Mutating a minibinder against the flagellar protein FliT

The starting design is an 89-residue helical minibinder that lays its second helix across FliT, a flagellar protein from Paraburkholderia, with its first helix along one edge of the site.

Target sequence: MNKAVDDVLAEIINVSADLRGRLSELDRVECMVDGILSAPWLEQARTIIRTELMLLSRRKQDLLAKLEALRLDTADLALIPVLRREERDHVVLMRNAQRRVARK

Starting design: MEKSPKERYELAKKYAKENLEFAEKLLKEGKEKVEKGENPFTPEVKEFLDALKFIAGIVERSYPDVVKEPNEKLMKVIKEFEELAKKSE

Predicted starting complex, target first:
């Protein structure tokens, strides 16, 4: 039981790091000066990164649900609200990046 | 986005080829600049090569089977360009 919880927590940490990396990459693509690379190349990269962000966000939500199902004692449940707050922050960052693109 | 998985696959293959051809063109132009005594590695060229490396890496995560070989060639061309720039000082 504790090993299963530890494994899920480690995977959540890894997925969260991957989300931060992909958000950083998306920001770099969105800040590239027009004309350095062709628009189709940049659009391909944006599509890939956005797909990866969606899949990582879904994976994180599934892991949070799994964590809740595996641990029912009070200490483990106290961690779930903190971890869900981190996910909301990542969603806000992703939404703000999309709004920046839409205005341009 | 509206493209089928097969269409996205073919576009990744096409763009990997175009990236390589662009880098090869820059290397050829760089060699011509060195023959004239000019620096082939301007900030603008460096920015283009950095962007090409970055985009190629992103595409390779999704389409490794079709872009790995052209991306490996791309990295060799970029490395050759960087060595050319060192020699030109």

The binder's second helix covers a nonpolar patch that includes target Met32, Leu37, Ala45, Ile48 and Ile49, and reaches the charged target residues Arg22, Glu25 and Glu52. The first helix lies beside target Trp41. Every structure here, and every gain, loss or lack of change, is computed rather than measured. Each step mutates the parent, the best design so far, and its mutations are kept only if predicted binding improves.

Step 1 makes A12L, I55K and R61H. Binder Ala12 grazes target Gln44, Ile55 sits among target Met32, Leu37, Leu42 and Ala45, and Arg61 forms salt bridges with target Glu25 and Glu52. Predicted binding is greatly reduced, and the variant cannot be placed reliably. Burying a lysine and removing the bridging arginine may both contribute.

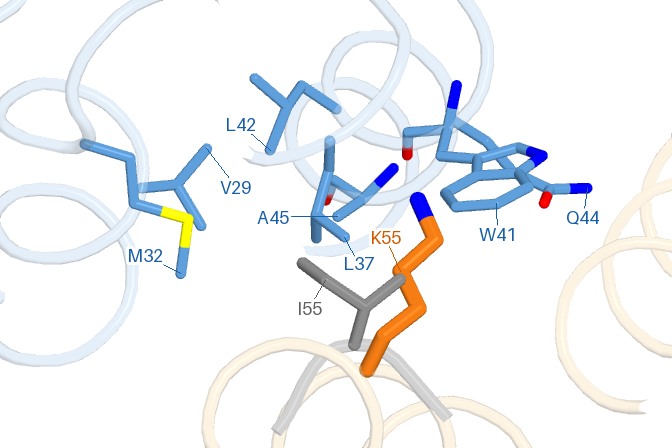
I55K overlaid on the parent's pose near target Met32, Leu37 and Leu42, with the old side chain gray, the new one orange and target residues blue. Throughout, dashed lines are the polar contacts of just the one model drawn; the text counts only contacts that most of the models share.

Step 2 combines A12N, T42S and I58F. Binder Ala12 is peripheral, Thr42 is a loop residue without lasting target contact, and Ile58 rests against target Ala45, Ile48 and Ile49. The result is a large reduction in predicted binding. No dependable complex emerges, perhaps because the ring is too bulky for the isoleucine's place.

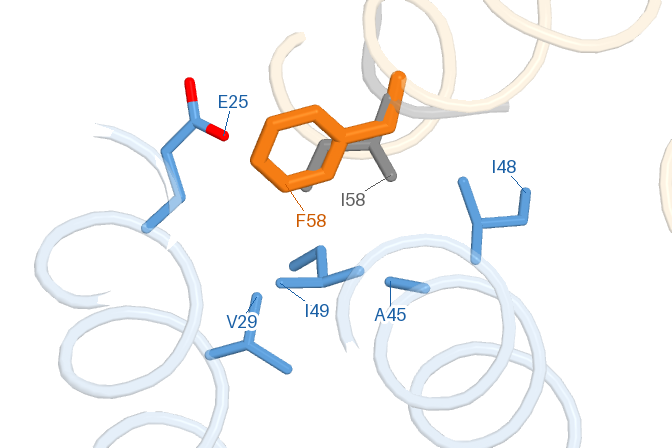
I58F beside target Ala45, Ile48 and Ile49.

Step 3 pairs Y15S with R61H, replacing the bridging arginine and a first-helix tyrosine that covers target Pro40, Trp41 and Gln44. Predicted binding is sharply reduced. The binder shifts, its Ser15 only brushes the target, and its His61 meets target Arg22 but makes no salt bridges. Lost aromatic packing and lost charge pairing are both plausible causes.

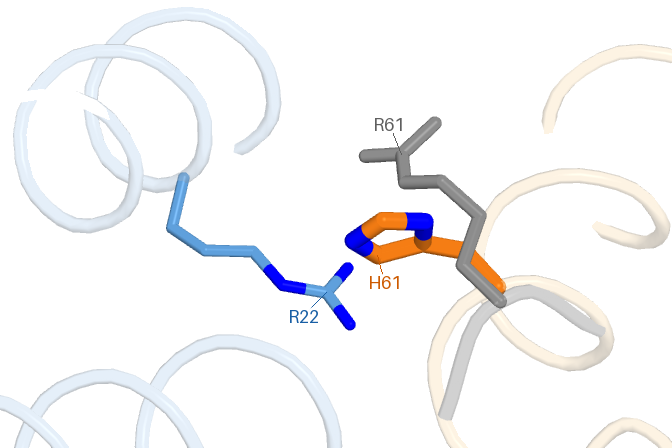
R61H near target Arg22, with the parent overlaid on the new pose.

Step 4 makes D50E and S62L in the second helix, where Asp50 skims target Arg28 and Ser62 touches target Ile48. Predicted binding is reduced. Both new side chains keep the same partners, so the contacts do not explain the loss.

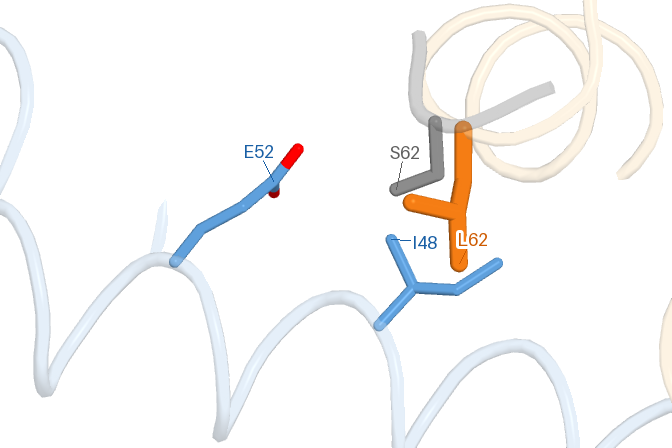
S62L with target Ile48 and Glu52.

Step 5 introduces L11S and Y15M. Binder Leu11 lightly contacts target Gln44, while Tyr15 spans target Pro40, Trp41 and Gln44. The pair reduces predicted binding. Binder Met15 misses target Pro40, and binder Ile55 loses target Ala45. A flexible chain may cover this surface less fully than a ring.

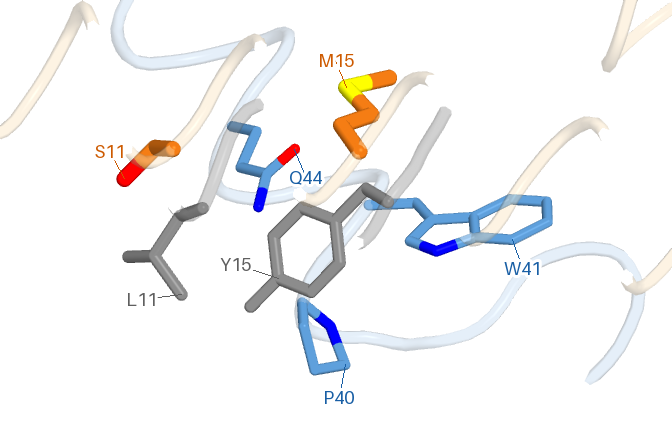
Y15M and L11S near target Pro40, Trp41 and Gln44.

In step 6, Y15V replaces the same tyrosine, and V59M replaces a valine lying against target Ile48. Predicted binding is much reduced. Binder Val15 retains only target Trp41, while binder Met59 and Leu11 now press against target Gln44. These additions apparently cannot make up for the missing ring.

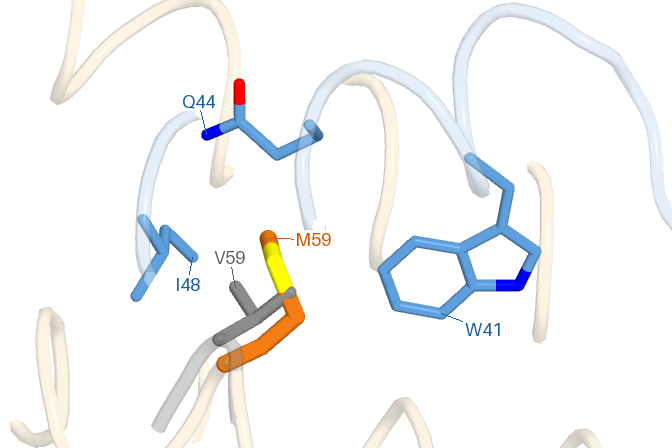
V59M with target Trp41, Gln44 and Ile48.

Step 7 brings L52G and I58E. Binder Leu52 contacts target Leu37 and Trp41, and binder Ile58 faces target Ala45, Ile48 and Ile49. Predicted binding is strongly reduced, leaving no trustworthy pose. Glycine removes packing and tends to weaken a helix, and glutamate puts charge against nonpolar groups, so either could be responsible.

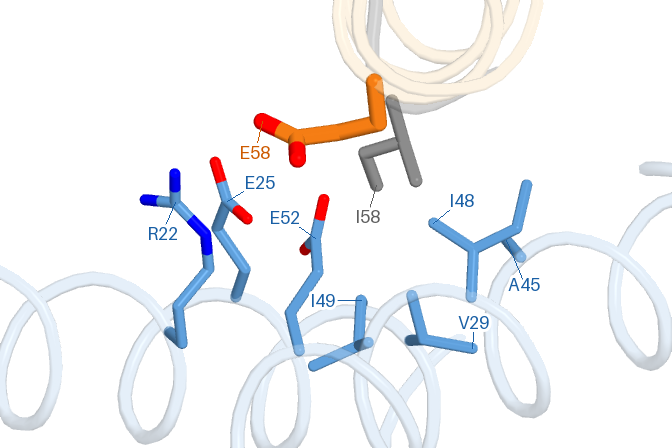
I58E overlaid on the parent's pose near target Glu25, Ala45, Ile48 and Ile49.

Step 8 makes F48L, L52V and R61K. In the parent, Phe48 touches target Ile36, Leu52 meets target Leu37 and Trp41, and Arg61 pairs with target Glu25 and Glu52. A large reduction in predicted binding follows. Binder Leu48 adds target Leu37, but Val52 falls out of steady contact and Lys61 loses the bridge to target Glu52. Reach and shape seem to matter even among chemically similar residues.

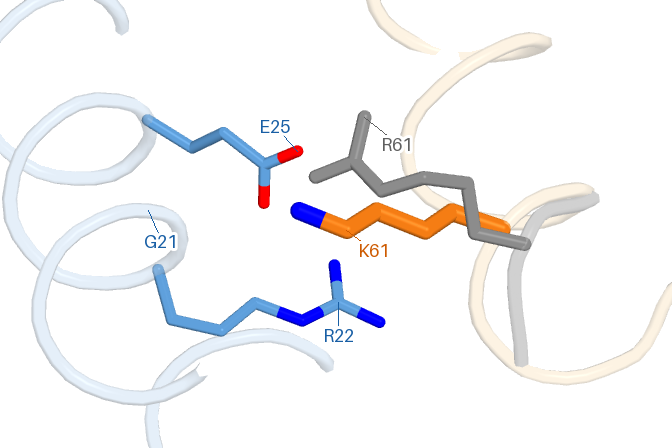
R61K near target Arg22 and Glu25, with the parent overlaid on the new pose.

Step 9 combines L11E, A51F and S62V. Binder Leu11 grazes target Gln44, Ala51 nestles against target Met32 and Leu37, and Ser62 touches target Ile48. Predicted binding is greatly reduced. Binder Phe51 gains target Leu42, but its neighbours Glu47, Phe54 and Ile55 each lose contact with part of the patch, suggesting that the ring props the helix away.

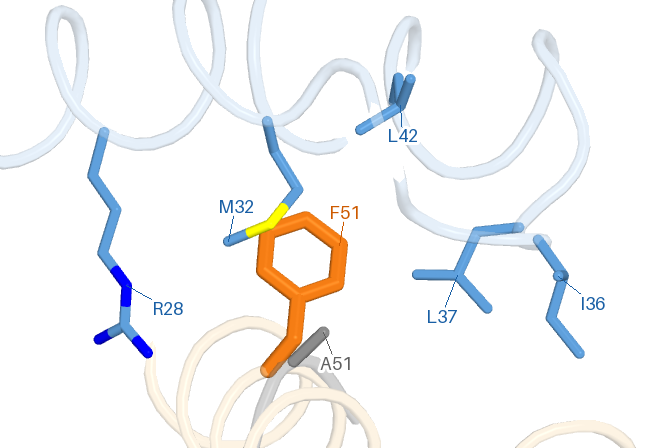
A51F among target Met32, Leu37 and Leu42.

Step 10 makes F22Y and I58L. Binder Phe22 has no lasting target contact, whereas Ile58 lies on target Ala45, Ile48 and Ile49. Together the mutations sharply reduce predicted binding. Binder Tyr22 stays off the interface, and Leu58 keeps only target Ile49. Isoleucine's branching may fit better, though the tyrosine could also disturb the binder's fold.

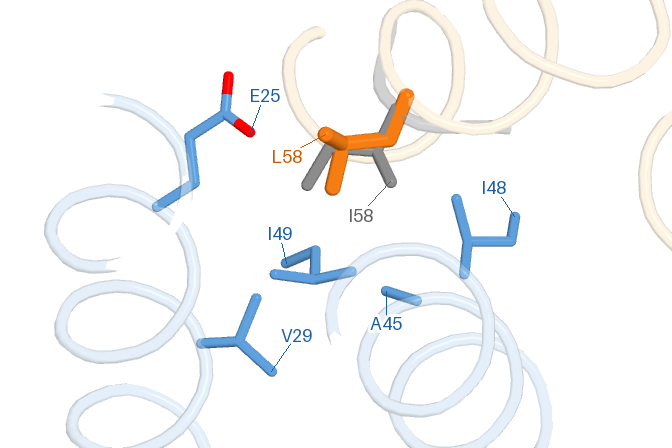
I58L beside target Ala45, Ile48 and Ile49.

Step 11 introduces R8K and N19M in the first helix, where Arg8 brushes target Gln44 and Asn19 lies against target Trp41. Predicted binding is improved, and this variant becomes the parent. Both positions keep their partners. Methionine probably suits the nonpolar tryptophan ring better than a polar amide does, but the two mutations are not tested separately.

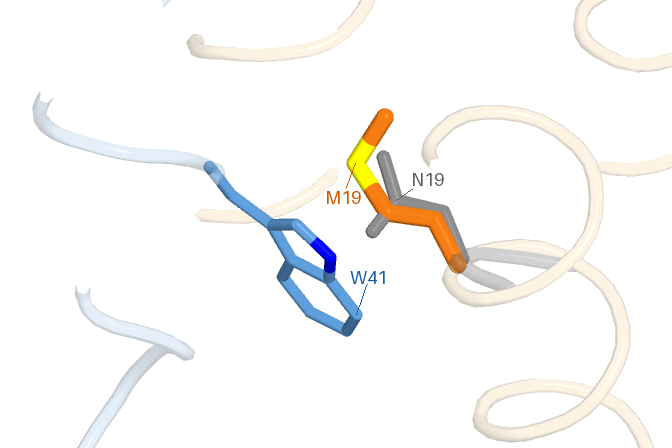
N19M next to target Trp41.

Step 12 applies F54E and I55F to the new parent. Its Phe54 lies across target Glu25, Arg28, Val29 and Met32, and its Ile55 contacts target Leu37, Leu42 and Ala45. Predicted binding is strongly reduced, with no reliable placement. Likely reasons are lost ring packing, a negative charge near target Glu25, and crowding at binder position 55.

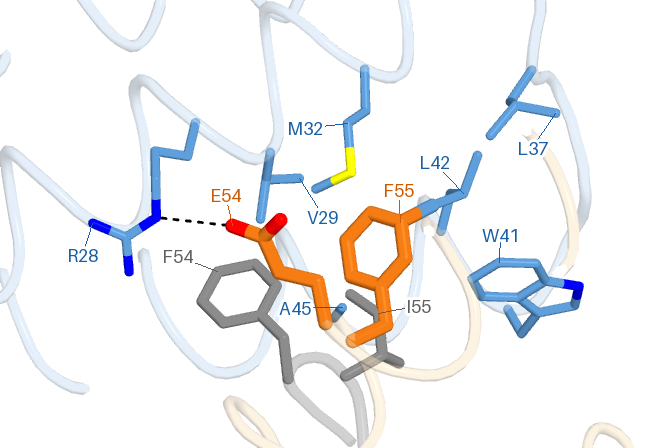
I55F and F54E with target Arg28, Val29, Met32, Leu37 and Leu42.

Step 13 makes E18I, D50S and F54E. Binder Glu18 hydrogen-bonds to target Trp41, Asp50 skims target Arg28, and Phe54 covers the surface around target Val29. Predicted binding is much reduced and the pose is uncertain. Sharing F54E with the previous step makes the lost ring a suspect, although removing the hydrogen bond could also cost something.

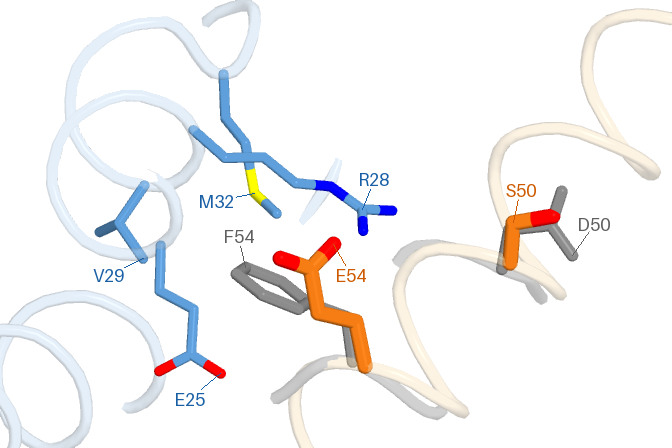
F54E and D50S overlaid on the parent's pose near target Glu25, Arg28, Val29 and Met32.

Step 14 combines E18K, I55M and I58V, changing the hydrogen-bond partner of target Trp41 and both isoleucines on the nonpolar patch. The reduction in predicted binding is large. Binder Lys18 has no steady partner, while Val58 keeps the isoleucine's contacts. Binder Met55 reaches target Met32 and Trp41, but binder positions 51, 52 and 55 all lose target Leu37. That loss and the missing bond to the tryptophan may explain the result.

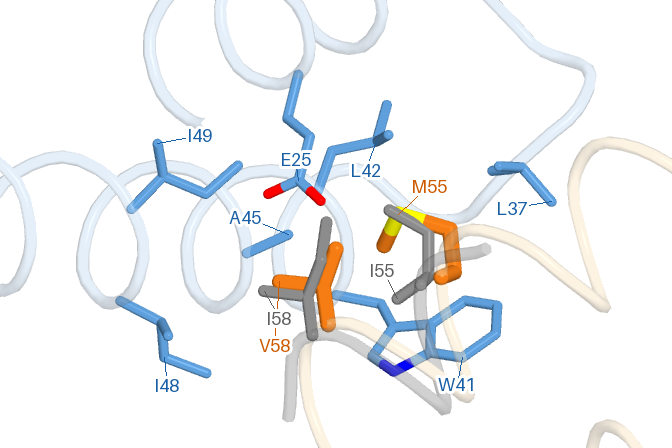
I55M and I58V among target Leu37, Trp41, Ala45, Ile48 and Ile49.

Step 15 brings F41L, F48K and I55V. Binder Phe41 is in a loop without lasting target contact, Phe48 touches target Ile36 and Leu37, and Ile55 meets target Leu37, Leu42 and Ala45. Predicted binding is improved, so all three are carried forward. Binder Lys48 keeps only target Ile36, Val55 keeps only target Leu37, and Leu52 loses target Trp41. These thinner contacts do not account for the gain, and no single mutation can be credited.

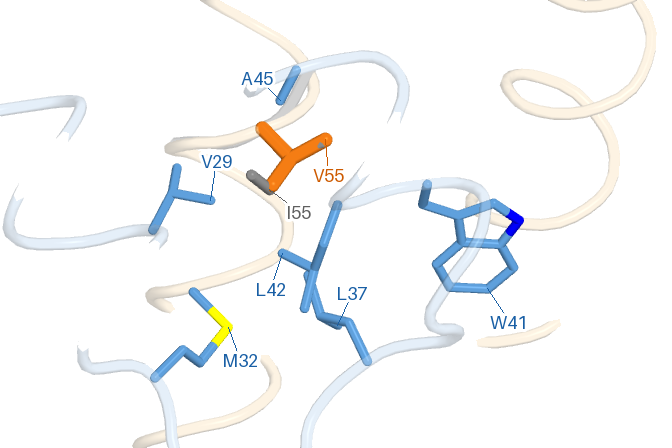
I55V with target Leu37, Leu42 and Ala45.

Step 16 makes F54G, V55F and I58K. Binder Phe54 covers the area around target Val29, Val55 touches target Leu37, and Ile58 contacts target Glu25, Ala45, Ile48 and Ile49. Predicted binding is greatly reduced, and no credible arrangement results. Removing a ring, adding bulk and burying a charge probably disrupt the centre of the interface.

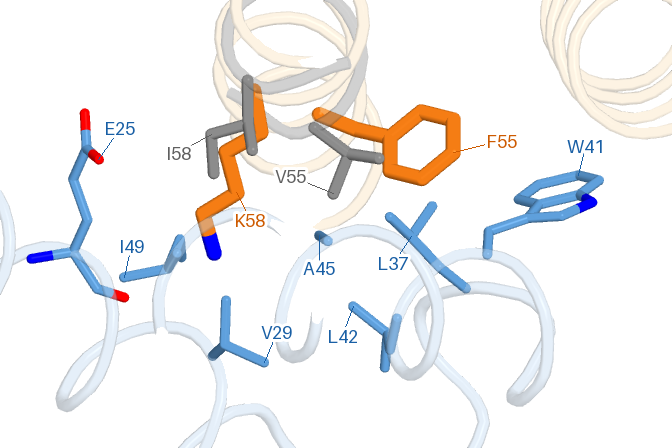
I58K and V55F overlaid on the parent's pose near target Glu25, Leu37, Ala45 and Ile49.

Step 17 introduces K48F, A51L and Y63I. Binder Lys48 touches target Ile36, Ala51 meets target Met32 and Leu37, and the loop residue Tyr63 rests on target Ile48. These mutations strongly reduce predicted binding. Binder Leu51 trades target Leu37 for Trp41 and Leu42, binder Ile63 makes no steady contact, and binder Glu18 loses its hydrogen bond. As in step 9, extra bulk at position 51 may unsettle the fit.

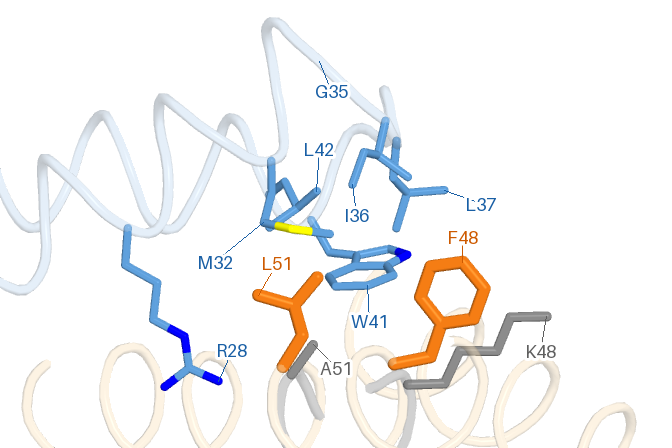
A51L and K48F near target Met32, Ile36, Leu37 and Trp41.

Step 18 combines Y15T, F22Y and F54Y. In the parent, Tyr15 covers target Pro40, Trp41 and Gln44, Phe22 now touches target Trp41, and Phe54 spans target Glu25, Arg28, Val29 and Met32. Predicted binding is sharply reduced, and the binder moves. Its Thr15 hydrogen-bonds to target Gln44 but loses the other partners, its Tyr22 adds target Ala39, and its Tyr54 loses target Glu25 and Val29. The new contacts seem a poor exchange for the lost packing.

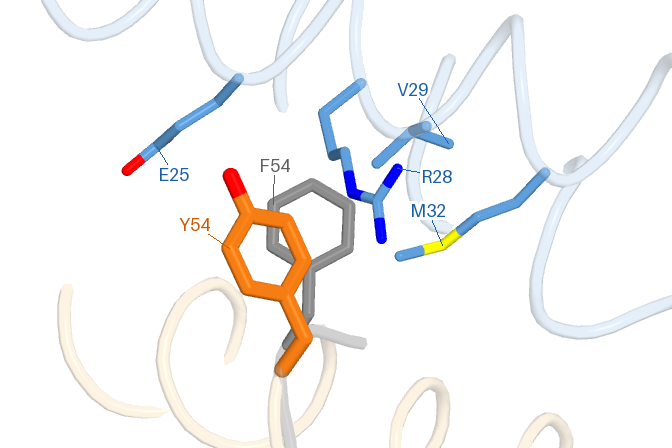
F54Y with target Glu25, Arg28, Val29 and Met32.

The best design is the one from step 15, carrying R8K, N19M, F41L, F48K and I55V. Its predicted binding is greatly improved over the start, and its interface is modelled with confidence.

Final design: MEKSPKEKYELAKKYAKEMLEFAEKLLKEGKEKVEKGENPLTPEVKEKLDALKFVAGIVERSYPDVVKEPNEKLMKVIKEFEELAKKSE

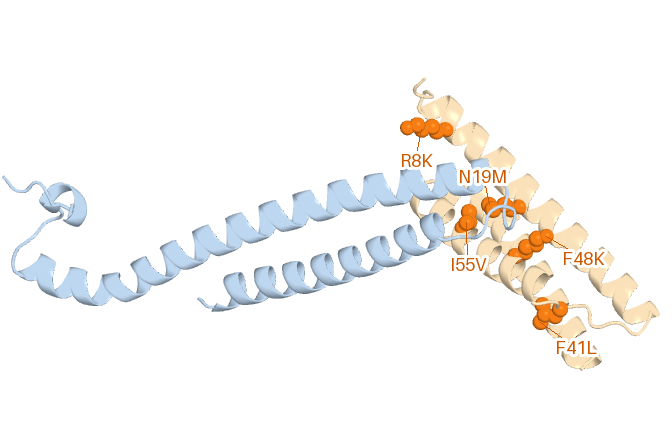
The final complex, with the target pale blue, the binder pale orange and the side chains that differ from the start as orange spheres.

For this target, the predictions favor a closely fitted nonpolar face on the binder's second helix: small Ala51 against target Met32 and Leu37, Leu52 and compact Val55 on target Leu37, the Phe54 ring over target Val29 and Met32, and Ile58 among target Ala45, Ile48 and Ile49. Beside this face, they favor binder Arg61, which bridges target Glu25 and Glu52 together. Around target Trp41, the preferred binder residues are aromatic Tyr15 and Phe22, nonpolar Met19 and hydrogen-bonding Glu18. Binder position 48 need not be aromatic and accepts lysine.

Because the mutations come in groups, these preferences are inferences. With that limit, the predictions argue against charge at binder positions 54, 55 and 58, larger side chains at 51 and 55, and replacing Tyr15, Phe54, Ile58 or Arg61, the last three even with close chemical relatives.